Engineer: The target is a histidine kinase from Sulfitobacter, possibly just one domain of it, and the binder is a nanobody against a helical surface.

Target sequence: MIDWLKINSLRDEIGKDDFPEVVEIFIEEVAEMISGLPPKGSRDTLGADLHALKGSALNLGFADFANLCQIGETRAANGDAAGIELEPILKCYEESKNAFLSGLENGKLT

Starting nanobody: QVQLQESGGGLVQPGGSLRLSCAASGTDSKLVYMGWYRQAPGKERELVASIVGESITFYAESVEGRFTISRDNVKNTLYLQMNSLKPEDTAMYYCRDKRRKSWGQGTQVTVSS

In silico complex, binder last:
Amino acid sequence: MIDWLKINSLRDEIGKDDFPEVVEIFIEEVAEMISGLPPKGSRDTLGADLHALKGSALNLGFADFANLCQIGETRAANGDAAGIELEPILKCYEESKNAFLSGLENGKLT
Amino acid sequence: QVQLQESGGGLVQPGGSLRLSCAASGTDSKLVYMGWYRQAPGKERELVASIVGESITFYAESVEGRFTISRDNVKNTLYLQMNSLKPEDTAMYYCRDKRRKSWGQGTQVTVSS
């Protein structure tokens, strides 16, 4: 679900003072990208949208969400954007976000 | 308030290379989260590449493998190395400080045979 080693590496690279703000910015960017997905958005850009979501997911250590984004991106690249099931992807995001926020409160960062 | 000034754009043939620079001034604080965006005529501005800290990078699918974002903390400068340029890379390129949500004025890149 969450790669806490990745999150620790992110914090170490950007510094303790900046880490909370950068995390907030990532979560805001992901929320904006998700709000633009189908049916509100077009499946014509879905591959690019999932590619961008995958990038943010990897930065936050959302390993399962990143994998689902990658699978969707690959399907779009093969011409099957219409077949991508978004509901499992969005559910995984919500579960990952909840686990991440809970882990921050429960001292998963060293 | 940070001020961002892009440079390095120009006219180049397909397959050519350009290196964009973005000089940051008006702040002593760290440039923690930076990005390059582009806007082609008639299209919306899109993210091309971003960098968090010194080495955590993201690239749009359309430029991955051809473009490289980097920074020089001593010069307070962001770079975009653009290789294997294509006509579809033609756009105004903008530097952004994504933490402060500030934009540069842009530098034009034109890829034409």
């Amino acid at each position: 679900m969450i790669d806490w080693l990745k999150i620790n590496s992110l914090r170490d690279e950007i510094g303790k003072d900046d880490f909370p703000e950068v995390v907030e910015i990532f979560i805001e960017e992901v929320a904006e990208m998700i709000s633009g997905l189908p049916p509100k958005g077009s499946r014509d850009t879905l591959g690019a949208d999932l590619h961008a979501l995958k990038g943010s997911a990897l930065n936050l250590g959302f390993a399962d969400f990143a994998n689902l984004c990658q699978i969707g991106e690959t399907r779009a690249a093969n011409g099957d954007a219409a077949g991508i099931e978004l509901e499992p992807i969005l559910k995984c995001y919500e579960e990952s976000k909840n686990a991440f926020l809970s882990g921050l409160e429960n001292g998963k960062l060293t | 308030q940070v001020q961002l000034q892009e440079s390095g754009g120009g006219l180049v043939q397909p397959g050519g290379s350009l290196r964009l620079s973005c000089a940051a001034s008006g702040t002593d604080s760290k440039l923690v989260y930076m990005g390059w965006y582009r806007q082609a005529p008639g299209k919306e501005r899109e993210l091309v590449a971003s960098i968090v800290g010194e080495s955590i990078t993201f690239y749009a699918e359309s430029v991955e493998g051809r473009f490289t974002i980097s920074r020089d903390n001593v010069k307070n400068t962001l770079y975009l190395q653009m290789n294997s340029l294509k006509p579809e890379d033609t756009a105004m390129y903008y530097c952004r400080d994504k933490r402060r949500k500030s934009w540069g004025q842009g530098t034009q890149v034109t890829v034409s045979s």

What does the site look like?

Analyst: The target's hydrophobic L10, I14, V22, I25 and F26 lie among acidic E13, D18, E21 and E29. Another helical stretch contributes H51, A52, G55, S56 and N59. Numbering is sequential along each chain, not an antibody scheme. The structures and all effects on binding are computed, not measured.

Engineer: Should I prioritize V32A/I56V when choosing which binders to make?

Analyst: No, predicted binding falls. In CDR1, alanine gives up valine's packing against target D18, and binder K30 loses its salt bridge there. In CDR2, position 56 shifts from target L10 and E13 to N59. Either replacement could be responsible.

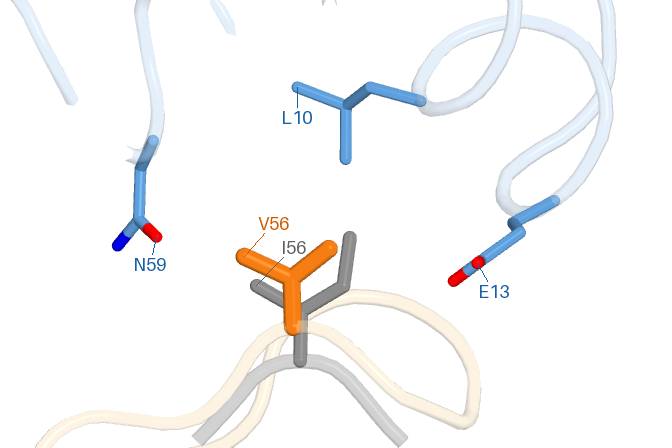
I56V near target L10, E13 and N59, with the old side chain gray, the new one orange and target residues blue. Throughout, dashed lines are the polar contacts of just the one model drawn; a bond that most other predictions lack is treated as absent in the text.

Engineer: Would Y33E bind better or worse than the starting design?

Analyst: Far worse, by prediction. This CDR1 tyrosine lies against target I25, F26 and E29 and hydrogen-bonds to E29. Glutamate only grazes V22, I25 and F26, and its charge probably suits neither that greasy patch nor the neighboring acid.

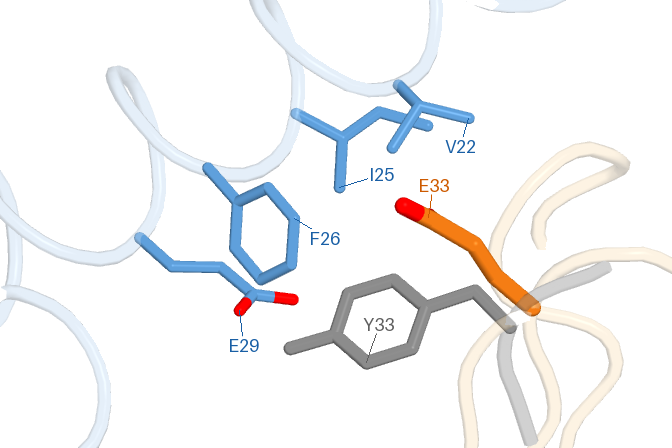
Y33E with target V22, I25, F26 and E29.

Engineer: I only have budget for variants that improve binding. Does Y33N qualify?

Analyst: It doesn't; modelled binding drops sharply. Asparagine keeps only a faint contact with target I25. Since it is neutral, losing the large ring seems costly even without added charge.

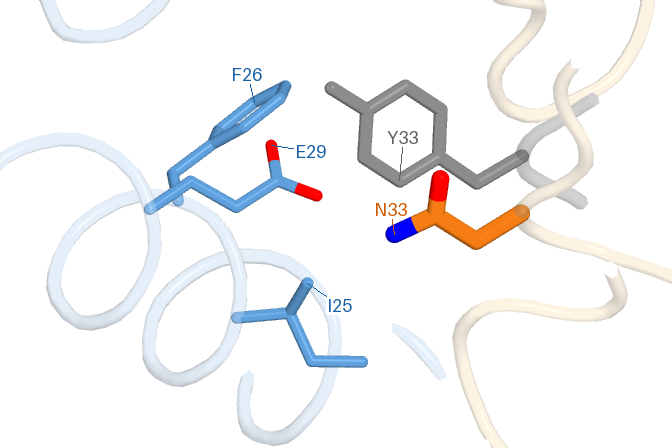
Y33N with target I25, F26 and E29.

Engineer: Is I56M worse at binding than the starting design?

Analyst: No, it is predicted to be about equivalent, so isoleucine stays. Methionine keeps target L10 and trades E13 for K6 and N59. Binder V52 gains target L10, while binder S55 loses its backbone hydrogen bond to target E13. These changes may cancel.

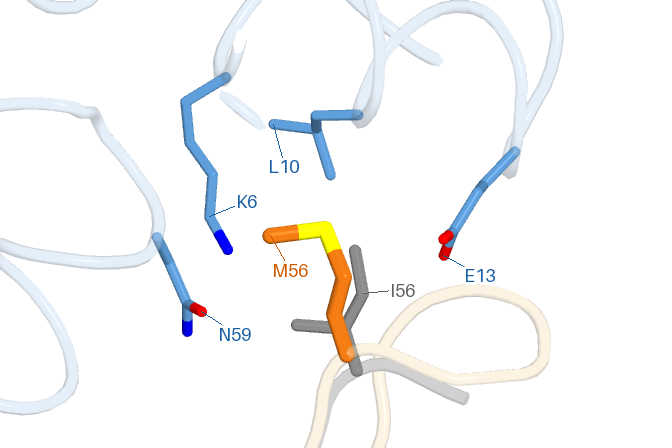
I56M with target K6, L10, E13 and N59.

Engineer: Will G53T/F58L let the binder engage the target more strongly?

Analyst: Yes, more strongly in the prediction, making this CDR2 pair the best design so far. Glycine hardly reaches target E13 and I14, whereas threonine rests against both and hydrogen-bonds to E13. Leucine keeps phenylalanine's contact with target G55 but releases H51 and A52. Binder V52 gains target I14 and V22, though binder E54 and S55 lose backbone bonds to target E13. Neither replacement can be credited alone.

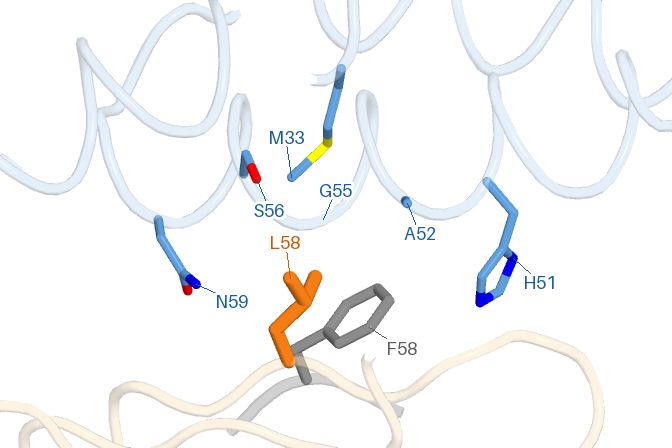
F58L with target H51, A52, G55, S56 and N59.

Engineer: Any binding penalty from Y33E on this new background?

Analyst: Yes, a predicted penalty. Glutamate retains the packing against target I25 and F26, but the hydrogen bond to E29 gives way to two nearby negative charges, which presumably repel.

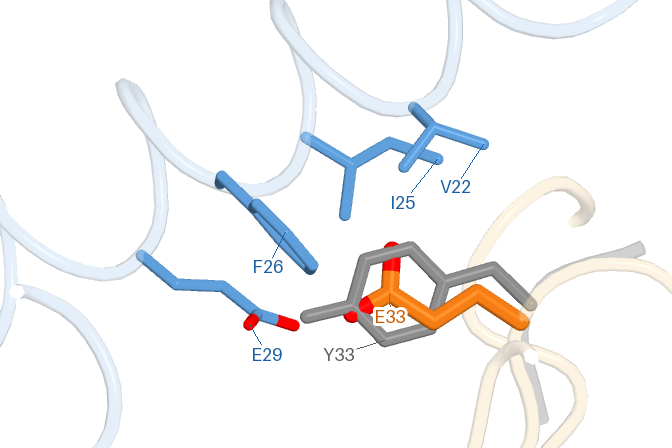
Y33E beside target V22, I25, F26 and E29.

Engineer: Should K98L be a priority?

Analyst: No, predicted binding falls steeply. This CDR3 lysine lies against target E29 and forms a salt bridge that leucine cannot make. That loss is a plausible cause, but the variant has no reliably placed complex to inspect.

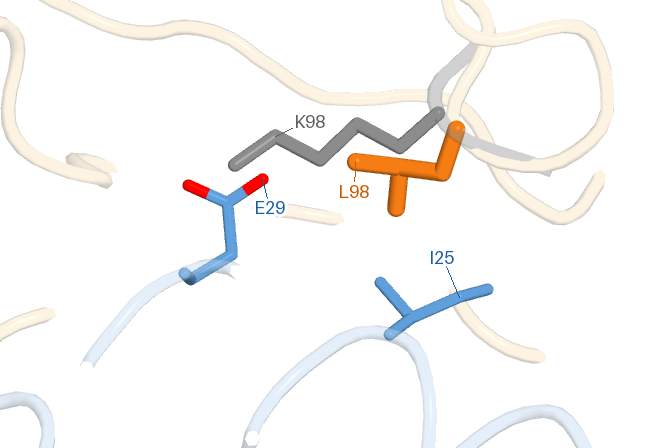
K98L with target I25 and E29.

Engineer: Would Y33K bind better or worse than the best design so far?

Analyst: Much worse, as modelled. Lysine still meets target I25 and F26 and exchanges the E29 hydrogen bond for a salt bridge, while binder V32 leaves target D18. The contacts don't explain so large a drop; perhaps a flexible chain cannot substitute for a flat ring.

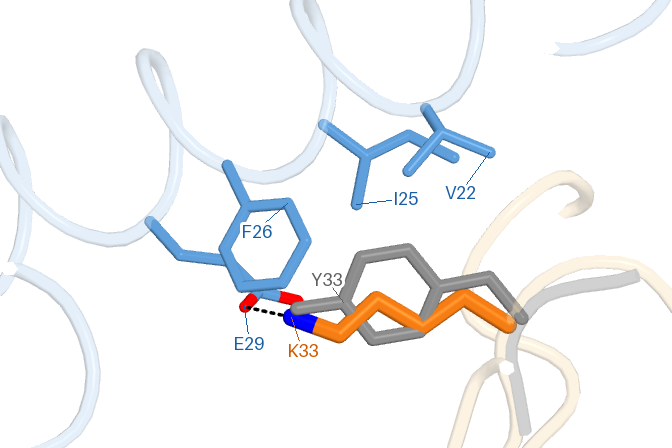
Y33K with target V22, I25, F26 and E29.

Engineer: Does T53L qualify for my improvements-only budget?

Analyst: It doesn't; expected binding goes far down. Leucine touches target I14 but loses threonine's packing and hydrogen bond with E13. Binder V32 also leaves target D18, and binder T57 loses its backbone bond to target N59. A small hydroxyl-bearing side chain seems to fit better beside the acid.

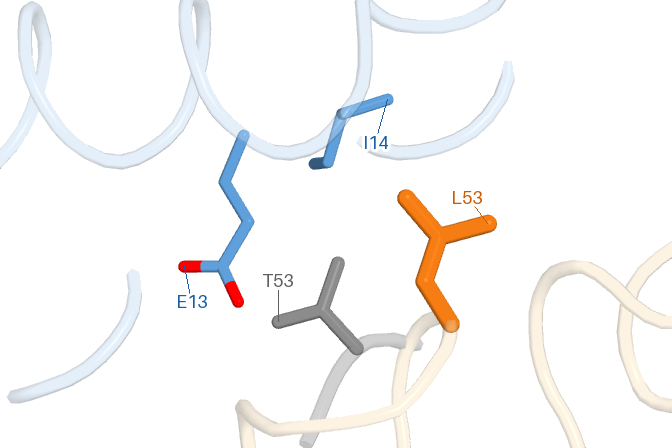
T53L with target E13 and I14.

Engineer: Is S55H worse than the best design so far?

Analyst: No, computed binding is about the same, and serine stays. At this CDR2 position both residues hydrogen-bond to target E13. Histidine also leans against it, apparently to no benefit.

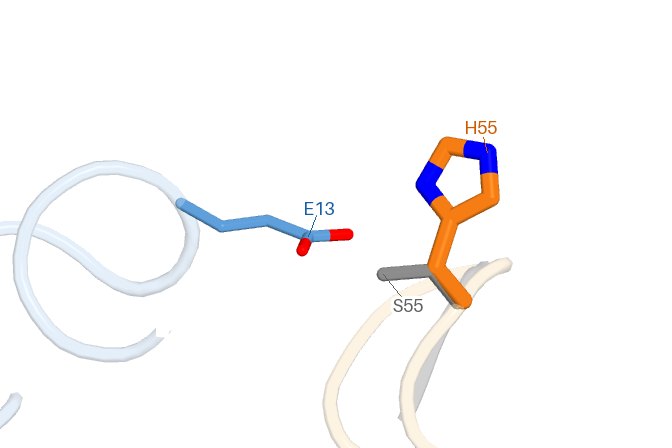
S55H with target E13.

Engineer: Will I56A make the binder engage more strongly?

Analyst: Yes, by prediction, and it joins G53T/F58L in the best design so far. Isoleucine contacts target L10, I14 and N59; alanine keeps only N59. Binder T53 loses target I14, but binder S55 gains a backbone hydrogen bond to target K6. Less bulk may let the loop settle more favorably on this background.

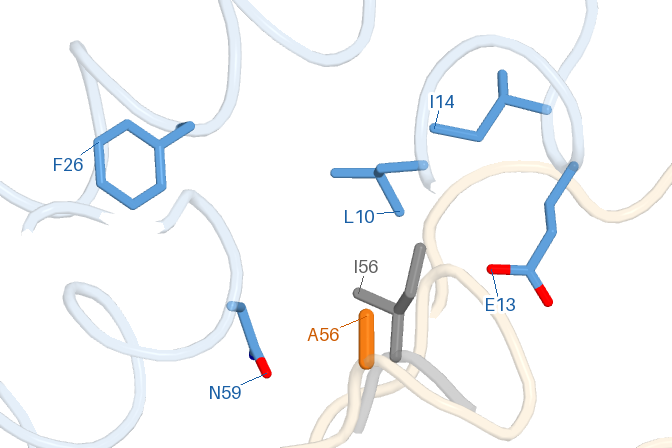
I56A with target L10, E13, I14, F26 and N59.

Engineer: Any penalty from Y33I/L58Y?

Analyst: Yes, a large predicted one. In the best design so far, binder Y33 sits against target V22 and I25; isoleucine keeps only I25. Tyrosine at 58 contacts target H51 and A52 instead of G55 and S56, and binder A56 and T57 both lose their contacts with target N59. The damage could come from either replacement or both.

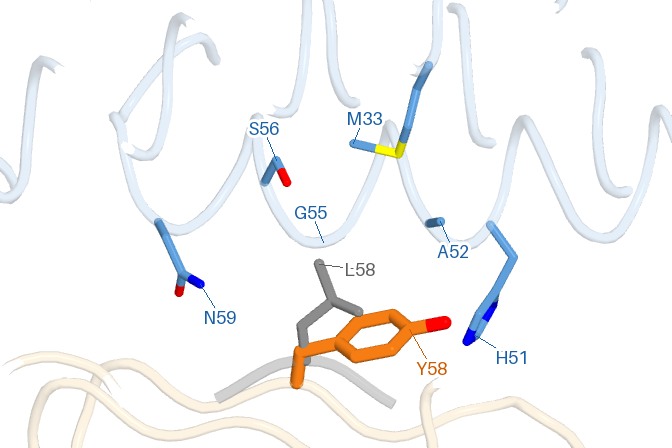
L58Y with target H51, A52, G55, S56 and N59.

Engineer: Should I put V32P/T57V near the front of the queue?

Analyst: No, modelled binding falls. Proline shifts position 32 from target D18 to V22, while binder Y33 trades target V22 for E29. In CDR2, valine preserves threonine's backbone bond to target N59. Proline may constrain CDR1 awkwardly, but its effect isn't isolated.

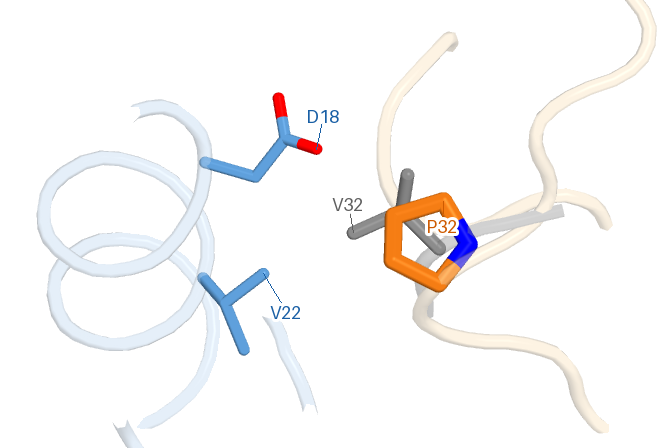
V32P with target D18 and V22.

Engineer: Would L58G bind better or worse than the best design so far?

Analyst: Worse, in the prediction. Leucine covers target G55 and S56, whereas glycine merely brushes N59. Those small helix residues probably leave room that a binder side chain needs to fill.

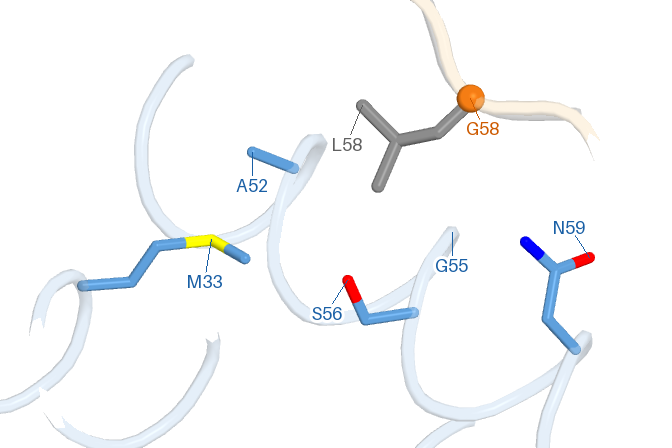
L58G with target A52, G55, S56 and N59.

Engineer: Does Y33R earn a place in my budget?

Analyst: It doesn't; predicted binding goes down heavily. The tyrosine it replaces rests on target V22 and I25, but the variant's placement is too uncertain to assign new contacts. As with lysine, positive charge seems a poor substitute for the ring, even on an acidic target.

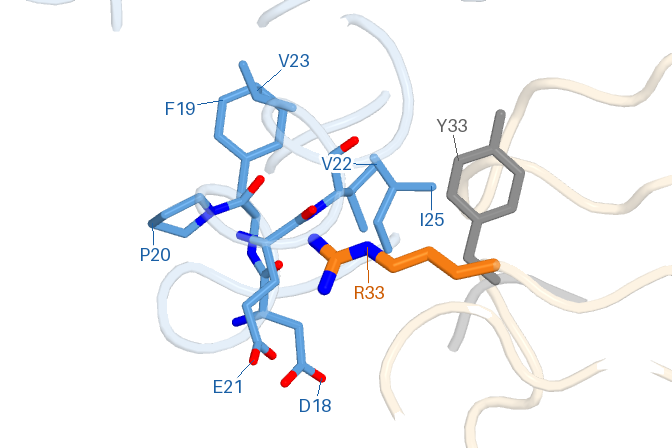
Y33R laid onto the earlier design's pose, with target D18, E21, V22 and I25.

Engineer: Is T53F/S55T worse at binding than the best design so far?

Analyst: Yes, it is computed to be far worse. Phenylalanine still touches target E13 but cannot make threonine's hydrogen bond. The new threonine at 55 keeps serine's bond to target E13, yet the backbone bond to K6 disappears. Packing against target D18 and V22 also suffers. Together with T53L, this suggests hydrophobic bulk is unwelcome at 53, though S55T may contribute.

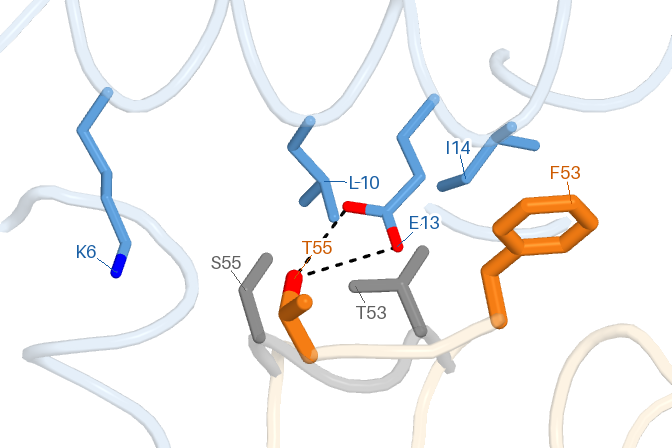
T53F/S55T with target K6, L10, E13 and I14.

Engineer: Will Y33N strengthen engagement on the present background?

Analyst: No, expected binding is much weaker. Asparagine only skims target V22 and I25, which tyrosine covers, and neighboring contacts rearrange. A short polar amide again seems ill suited to this hydrophobic patch.

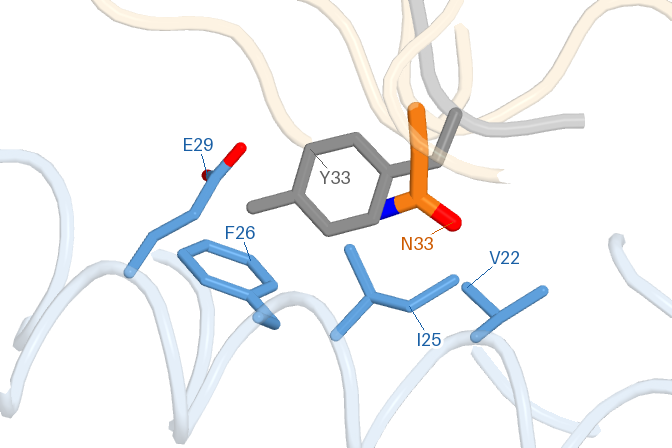
Y33N with target V22, I25, F26 and E29.

Engineer: Is there a binding cost to T57D/L58I?

Analyst: Yes, a heavy one in the prediction. With aspartate, position 57 loses its backbone bond to target N59. Isoleucine keeps leucine's contacts with target G55 and S56 and adds N59, but binder A56 leaves N59 and binder S55 loses its bond to target K6. CDR2 may be sitting less well, through either replacement.

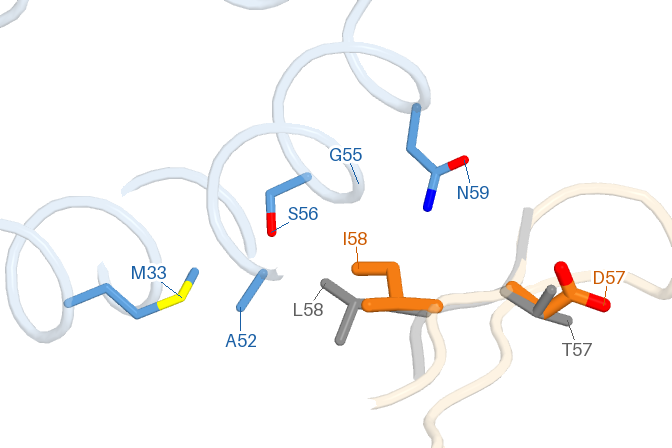
T57D/L58I with target A52, G55, S56 and N59.

Engineer: Should I prioritize R99F?

Analyst: Yes, predicted binding rises, and the replacement is kept. This CDR3 arginine lies against target E21 and forms a salt bridge with it. Phenylalanine spreads across D18, E21 and V22, while binder Y33 and V52 give up target V22. Covering the valine and the acids' carbon stems plausibly outweighs a salt bridge that must compete with water.

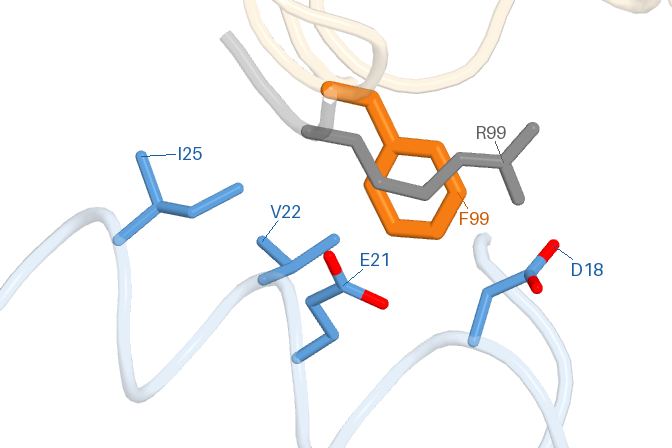
R99F with target D18, E21, V22 and I25.

Engineer: Which design is best overall?

Analyst: G53T/I56A/F58L/R99F, which is predicted to bind far better than the start and has a confidently modelled interface.

Its sequence: QVQLQESGGGLVQPGGSLRLSCAASGTDSKLVYMGWYRQAPGKERELVASIVTESATLYAESVEGRFTISRDNVKNTLYLQMNSLKPEDTAMYYCRDKFRKSWGQGTQVTVSS

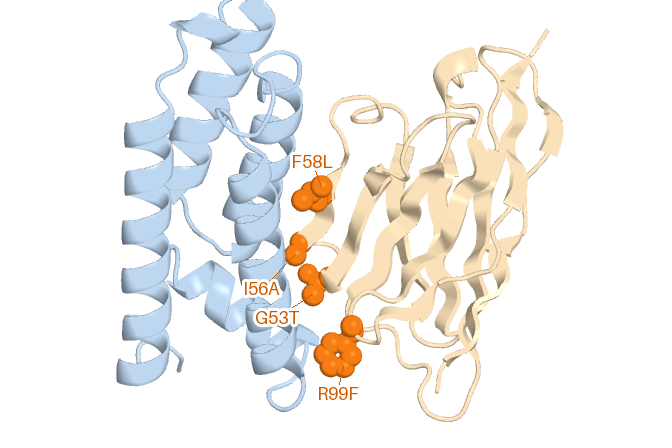
The whole final complex, with the target pale blue, the binder pale orange and the G53T/I56A/F58L/R99F side chains as orange spheres.

Engineer: What does this target want from a binder?

Analyst: The predictions favor hydrophobic cover with polar partners around it. Binder Y33 covers target I25 and F26 and bonds to E29, binder V52 meets target I14 and F26, and an aromatic ring at 99 spans target D18, E21 and V22. Binder lysines 30 and 98 pair with target D18 and E29, respectively.

In CDR2, they favor threonine at 53 for target E13, a hydrogen-bonding serine or histidine at 55, a small alanine at 56 and leucine at 58 over target G55 and S56, with backbone bonds to target K6, N59 and H51 preserved.

They argue against charged or short polar residues at 33, leucine at 98, hydrophobic bulk at 53 and glycine at 58. Keeping binder V32 and T57 also looks prudent, though that evidence comes only from paired replacements.